# Mutations at the interface of a nanobody and a Phaeobacter DUF1330 protein

The target was a DUF1330 domain-containing protein from Phaeobacter: MVYAYVNLPITNPDSFAAYREKAGAALAKHGVRVVTSSPQQRVIEGSRDETGVGVILEFDSTEAALGWINDEELKEVHGLRQAAGNGAITLLG

The binder was a nanobody (VHH), which began with this sequence: QLQLVESGGGLVQAGGSMRLSCAASRNIADDQMGWHRQAPGKQRELVANIQGDNITYADSVKGRFTISRDNTKNTVYLQMNSLKVEDTAVYYCAAFDFSDFEKYWGQGTQVTVSS

Computed backbone of the complex, before any changes:
């Protein structure tokens, strides 16, 4: 079991709204689970340049995580998330 | 706004069985659904989670509890078998709603397992 941290500062709310409509089905396709989320993160030590939506994802394996992010059928969904803001997904595993 | 209402709790003797139900106010096929419990003096803990075809159980309930979902009835179930006194808790239905990135909770249902 591996985890990922999603940091997504929202700068394009319309793209994020479109992403939200499709995100659940895309995650379910690869068995990806949301552990927790925040619509607006708080920094409690140190500093970061951008904050916003934060999510902890859980994958069965690194292969499952890479399968999800690299799925050709999900290119539109990933594109909507990427267009929503200058975010990052960091795999902890 | 997703609303969740649990039912089916009550008193049961150790070794017994009980089924909890969670009725949702809308279609939940695309939601991450789960059951949590909170025993007296303890933190709320995950019991079971279902998203699509993927199911996860806490180690303490594996082989005894089964989560299932009927999307035509907007309902999630928790079948609890071989109940133990330590399963005594308030059981909460939970949902993660991808449309607003929020988690929603039911009001909880008490399960009491007597020796």
């Amino acid at each position: 079991m591996v985890y990922a941290y999603v940091n997504l500062p929202i700068t394009n709310p319309d793209s994020f709204a479109a992403y939200r409509e499709k995100a659940g089905a895309a995650l379910a396709k690869h068995g990806v689970r949301v552990v927790t989320s925040s619509p607006q993160q708080r920094v409690i030590e140190g500093s970061r340049d951008e904050t916003g939506v934060g999510v902890i994802l859980e994958f069965d394996s690194t292969e499952a995580a890479l399968g999800w992010i690299n799925d050709e059928e999900l290119k539109e969904v990933h594109g909507l998330r990427q267009a929503a803001g200058n975010g990052a997904i960091t795999l902890l595993g | 706004q997703l609303q969740l209402v649990e039912s089916g709790g009550g008193l049961v003797q150790a070794g017994g069985s009980m089924r909890l139900s969670c009725a949702a106010s809308r279609n939940i096929a695309d939601d991450q659904m789960g059951w949590h419990r909170q025993a007296p003096g303890k933190q709320r803990e995950l019991v079971a989670n279902i998203q699509g075809d993927n199911i996860t159980y806490a180690d303490s309930v594996k082989g005894r509890f089964t989560i299932s979902r009927d999307n035509t009835k907007n309902t999630v179930y928790l079948q609890m078998n071989s109940l133990k006194v330590e399963d005594t808790a308030v059981y909460y239905c939970a949902a993660f709603d991808f449309s607003d990135f929020e988690k929603y909770w039911g009001q909880g249902t008490q399960v009491t397992v007597s020796s």

Residues are numbered sequentially along each chain, without an antibody numbering scheme. Every structure and binding effect described here was computed, and none was measured.

The site spanned helix and sheet. The target's helical side presented Phe16 and Arg20, followed by a stretch of small or nonpolar residues: Ala23, Gly24, Ala25, Leu27 and Ala28. A loop through Gly31 led to the strands, which contributed Arg33, Val34, Val35, Ser37, Val53 and Val55. The nanobody met this surface with Gln32 of CDR1, Gln51 and Asn54 of CDR2, and Phe96, Phe98, Ser99 and Phe101 of CDR3.

Each candidate carried one mutation and was compared with the parent sequence, meaning the best design up to that point.

## F101Q

The F101Q candidate, altered in CDR3, scored far below the parent sequence. The binder's Phe101 had rested against target Phe16, Arg20, Val53 and Val55, while its backbone formed a hydrogen bond with Ser37. With glutamine, the complex could not be modelled with confidence. A polar amide was probably a poor substitute for a ring in this largely hydrophobic space between helix and sheet.

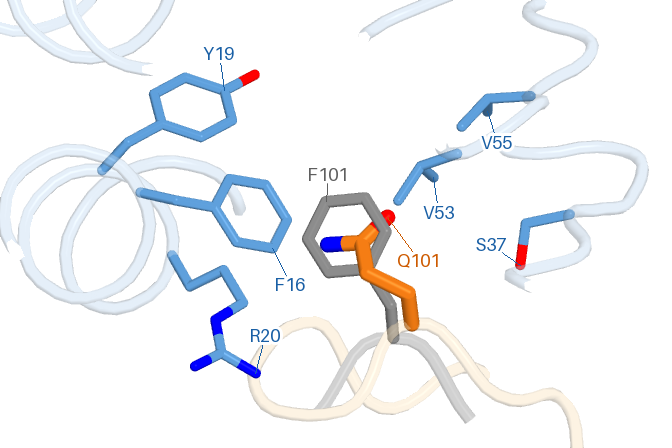
F101Q is shown with the old side chain in gray, the new one in orange, and target Phe16, Tyr19, Arg20, Ser37, Val53 and Val55 in blue. In every panel, a dashed line is a polar contact in that particular model; the text follows the consensus of the predictions, so the two can differ.

## F98L

With F98L, also in CDR3, the nanobody was predicted to bind much more weakly. Its Phe98 had lain across Ala23, Gly24 and Leu27 of the target helix and reached Val34 on the strand. No reliable arrangement emerged for the leucine variant. Glycine and alanine leave a shallow surface on a helix, which a flat ring may cover better than a branched side chain.

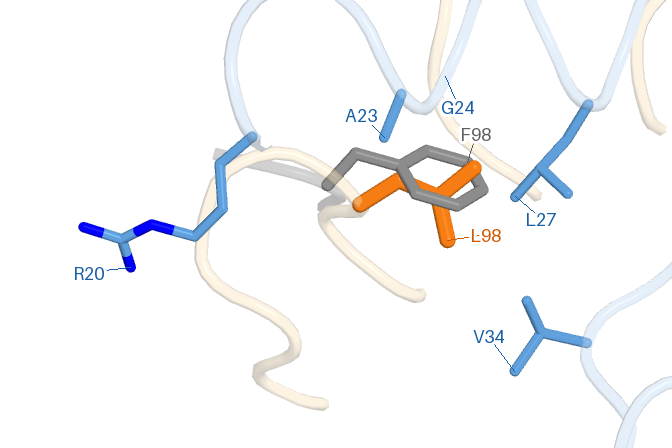
F98L is shown beside target Arg20, Ala23, Gly24, Leu27 and Val34.

## F96L

The same exchange nearby in CDR3, F96L, scored far below the parent sequence. The binder's Phe96 had touched target Val34 and Ser37, and the candidate's position on the target became uncertain. Because leucine is also hydrophobic, the result suggested that the ring's shape or reach mattered.

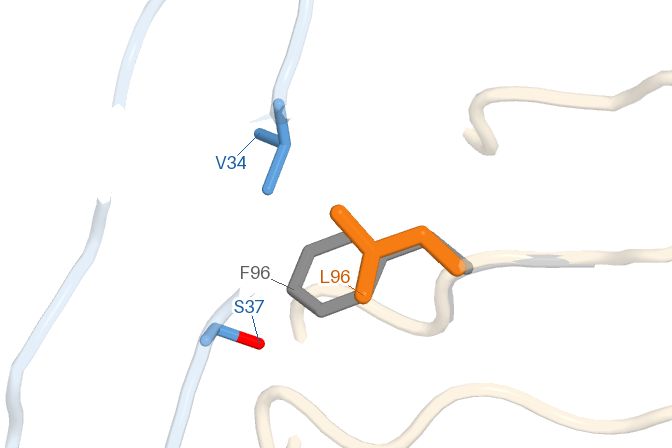
F96L appears with target Val34 and Ser37.

## F101R

Predicted binding was far weaker with F101R. No dependable model showed what replaced the ring's contacts with target Phe16, Arg20, Val53 and Val55. Arginine would bring a positive charge among nonpolar groups and close to Arg20. Taken with the glutamine result, this pointed to a need for a hydrophobic side chain at binder position 101.

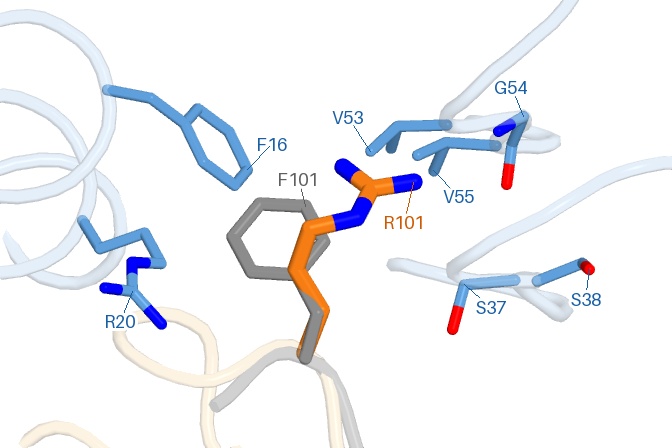
F101R is laid onto the earlier design's pose, among target Phe16, Arg20, Ser37, Val53 and Val55.

## S99W

The CDR3 mutation S99W scored far below the parent sequence. The binder's Ser99 had formed a hydrogen bond to target Arg20 through its backbone. Tryptophan could in principle make the same bond, yet the candidate could not be placed confidently. The contacts did not explain the loss, although the large indole may have disturbed the loop between the binder's Phe98 and Phe101.

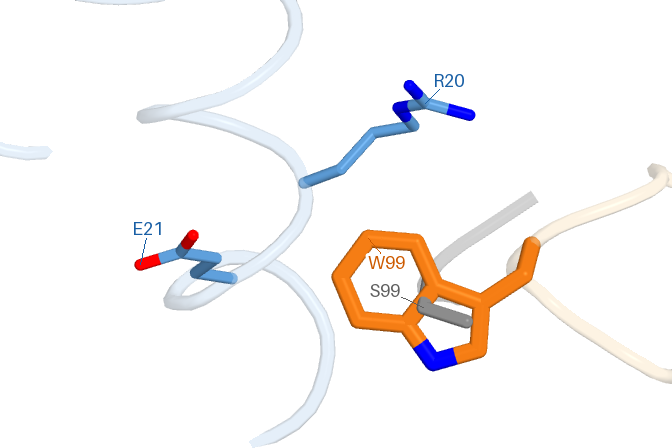
S99W is drawn next to target Arg20 and Glu21.

## Q51L

In CDR2, Q51L scored above the parent sequence and was carried forward. The binder's Gln51 had touched target Ala28, and leucine kept that contact while also reaching Leu27. Neither target side chain can form a hydrogen bond with an amide, so a hydrocarbon of similar size probably suited this patch better.

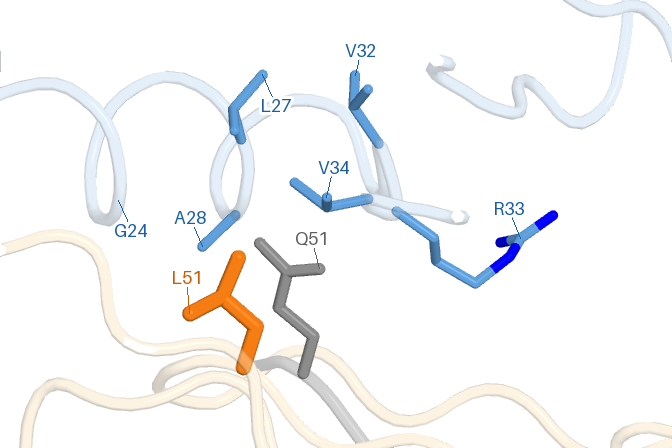
Q51L is shown with target Gly24, Leu27, Ala28, Val32, Arg33 and Val34.

## Q32N

Added to the new parent sequence, the CDR1 mutation Q32N gave a candidate predicted to bind far more weakly. The binder's Gln32 had leaned on target Val34 and formed a hydrogen bond with its backbone. Asparagine yielded no trustworthy complex. It retains the amide but is one methylene shorter, and may have been unable to reach a partner held in a strand.

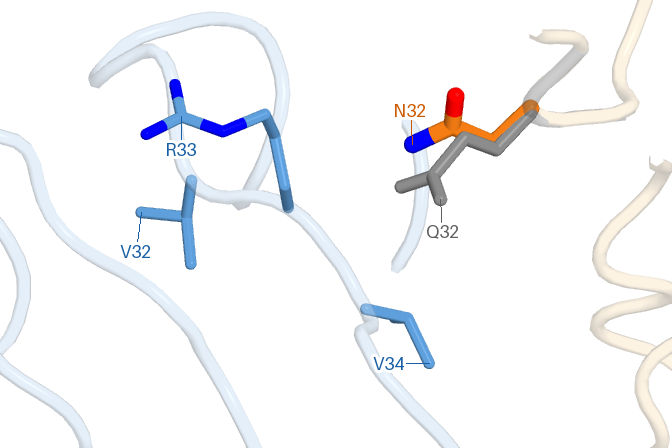
Q32N is superimposed on the earlier design's pose, near target Val32, Arg33 and Val34.

## T56R

The T56R candidate, changed in CDR2, scored below the parent sequence. The binder's Thr56 had packed against target Arg33 and formed a hydrogen bond with it. Arginine gave up that bond, touched target Met1 and made salt bridges with Glu58 and Asp60, but it also placed its positive charge close to Arg33. The repulsion and the lost bond apparently outweighed the new ion pairs.

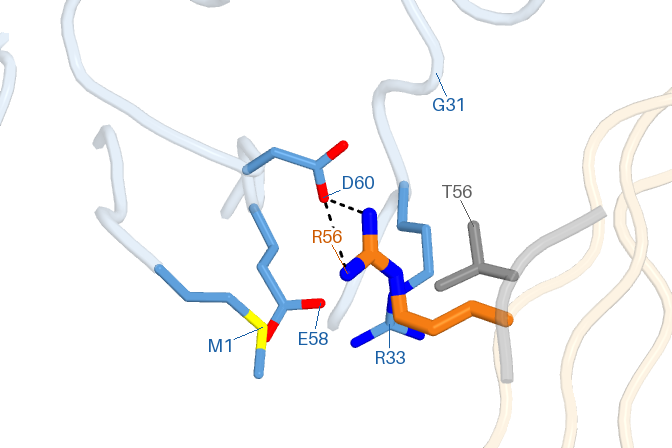
T56R appears among target Met1, Gly31, Arg33, Glu58 and Asp60.

## F98L in the presence of Leu51

When F98L was made in the parent sequence containing Leu51, predicted binding was again far weaker. The binder's Phe98 had still covered target Ala23, Gly24, Leu27 and Val34, and its replacement again left the binding geometry unresolved. The extra packing of Leu51 on the same helix evidently could not compensate for the ring.

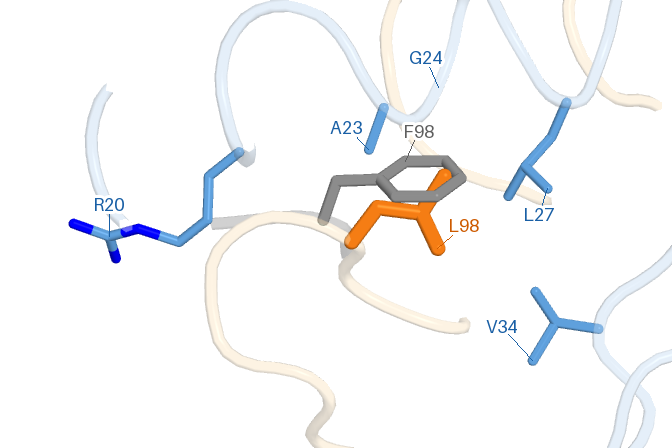
F98L is drawn against target Arg20, Ala23, Gly24, Leu27 and Val34.

## S99R

S99R scored below the parent sequence. Arginine preserved the backbone hydrogen bond to target Arg20 and added a salt bridge to Glu21, so the contacts alone did not account for the decline. An exposed ion pair often repays little of the cost of desolvating and ordering a long side chain. The arginine and tryptophan results were both consistent with a preference for a small residue here.

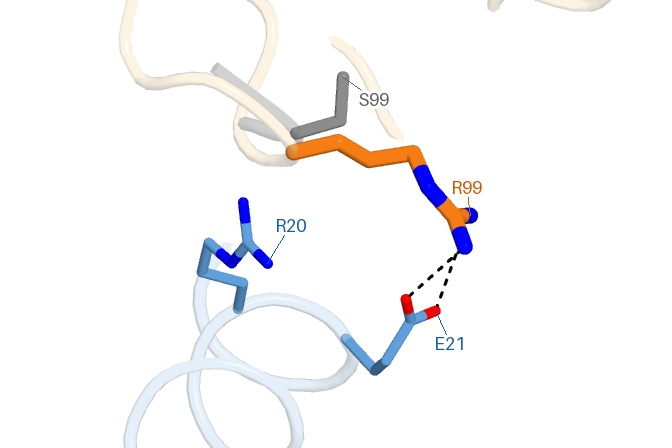
S99R is shown alongside target Arg20 and Glu21.

## F96V

The F96V candidate was predicted to bind more weakly than the parent sequence. Valine stayed against target Val34 but did not reach Ser37, and the binder's Phe101 lost its contact with target Arg20. As with leucine, an aliphatic group seemed unable to stand in for the ring, which may also have helped to position the rest of CDR3.

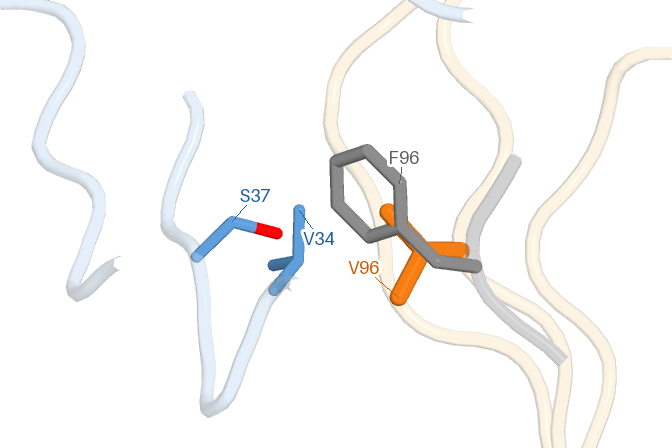
F96V is pictured with target Val34 and Ser37.

## D100I

D100I, in CDR3, scored about level with the parent sequence and was not kept. The binder's Asp100 had made no persistent contact with the target, and isoleucine only grazed Arg20. Elsewhere, binder Phe101 lost contact with target Val53, as did binder Glu102 with target Pro39. Neither the charge at position 100 nor those contacts appeared to be decisive.

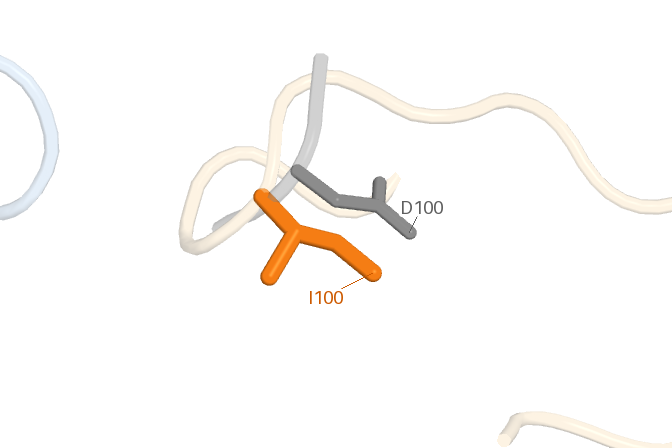
D100I is shown with no target residue near enough to be drawn.

## G52L

With G52L in CDR2, the nanobody was predicted to bind more tightly, and this candidate became the parent sequence. The binder's Gly52 had lacked any lasting contact, whereas leucine settled against target Ala25 and Ala28. The neighbouring Leu51 also gained a contact with target Gly24. The benefit probably came from burying more of the helix, whose small side chains left room for a bulky nonpolar partner.

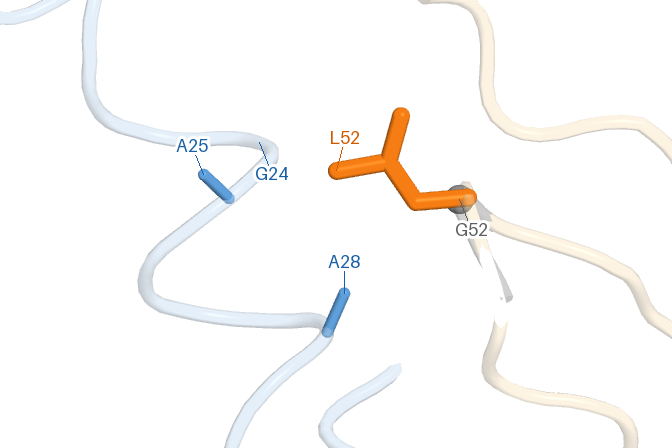
G52L appears beside target Gly24, Ala25 and Ala28.

## F96H

F96H scored below the parent sequence, which now held both Leu51 and Leu52. In that parent, the binder's Phe96 touched only target Val34. Histidine kept the contact and added a hydrogen bond to Ser37, but binder Phe98 lost its contact with target Ala23. Together with leucine and valine, this smaller, more polar ring suggested that position 96 needed both aromatic bulk and hydrophobicity, perhaps to support the loop.

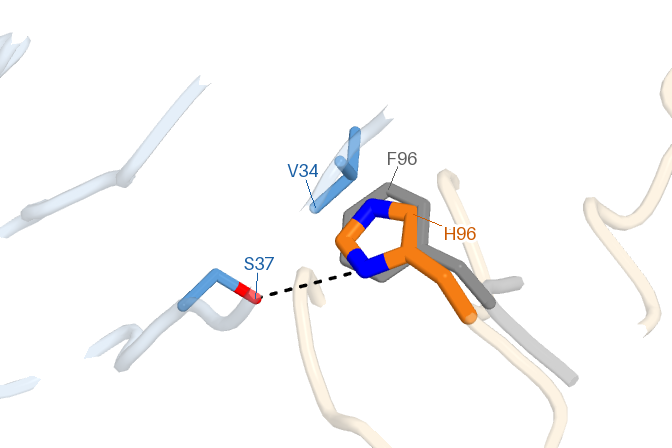
F96H is drawn with target Val34 and Ser37.

## F98D

Far weaker binding was predicted for F98D. The mutation removed the ring that had covered target Ala23, Gly24, Leu27 and Val34, and no convincing complex was obtained. A carboxylate is costly to strip of water, and these residues offered no compensating charge. Since leucine had also fared badly, the loss of the broad aromatic face was probably damaging in itself.

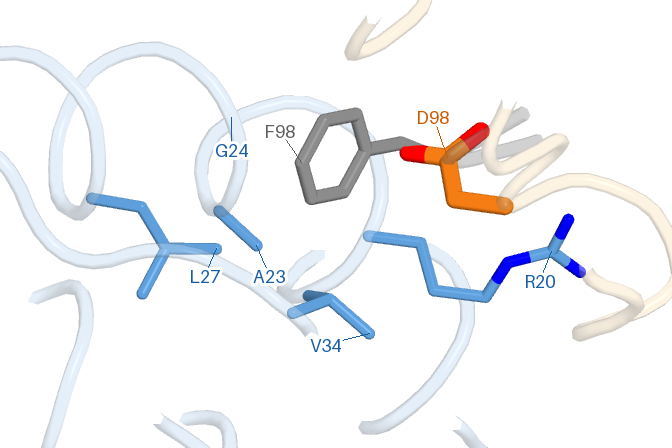
F98D is shown near target Arg20, Ala23, Gly24, Leu27 and Val34.

## N54S

The CDR2 mutation N54S scored far below the parent sequence. The binder's Asn54, which lay against target Gly31 in the starting design, by now rested on Ala28 and formed a hydrogen bond with its backbone. The serine variant could not be positioned reliably. Its shorter side chain may have been unable to reproduce that bond at the end of the helix.

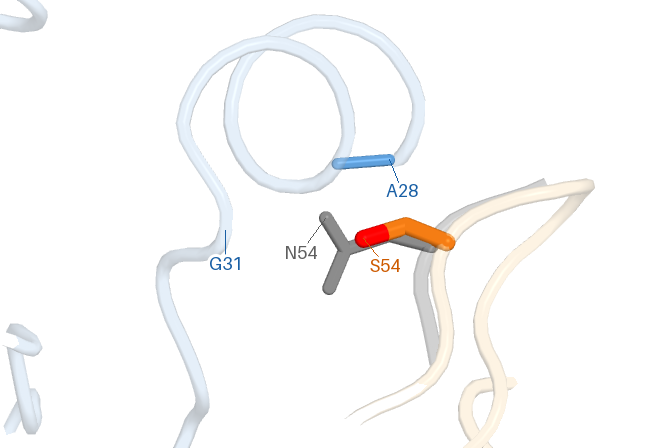
N54S is overlaid on the earlier design's pose, beside target Ala28 and Gly31.

## The design with Q51L and G52L

The best design overall combined Q51L and G52L: QLQLVESGGGLVQAGGSMRLSCAASRNIADDQMGWHRQAPGKQRELVANILLDNITYADSVKGRFTISRDNTKNTVYLQMNSLKVEDTAVYYCAAFDFSDFEKYWGQGTQVTVSS

It scored far above the starting sequence, although its interface was predicted with only moderate confidence. Leu51 and Leu52 together covered target Gly24, Ala25, Leu27 and Ala28. Along the strand, the model also placed binder Asn49 against target Arg33 and showed a hydrogen bond from binder Lys103 to the backbone of target Val35.

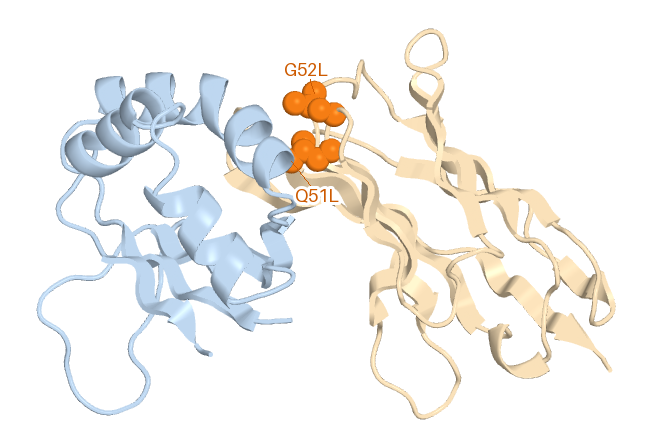
The whole final complex is shown with the target in pale blue, the binder in pale orange, and the side chains changed by Q51L and G52L as orange spheres.

## What this target asked of a binder

The predictions favored phenylalanine at three CDR3 positions: Phe101 between the target's helix and sheet, Phe98 over the shallow helical surface, and Phe96 beside target Val34. Every replacement tried at these positions scored lower, whether aliphatic, polar or charged. In CDR2, they favored leucine at positions 51 and 52, extending nonpolar contact along the alanine-rich helix.

Around this core, the favored polar residues were Gln32 and Asn54, which reached the target backbone at Val34 and Ala28 respectively, and the uncharged Thr56 beside target Arg33. Serine was preferred at binder position 99, while position 100 accepted either aspartate or isoleucine.

The predictions argued against shortening the binder's side chains at 32 and 54, adding bulk at 99, or placing a positive charge next to target Arg33. Candidates that gained salt bridges or a hydrogen bond still scored below their parent sequences, and both predicted gains in binding came with added hydrophobic contact on the helix.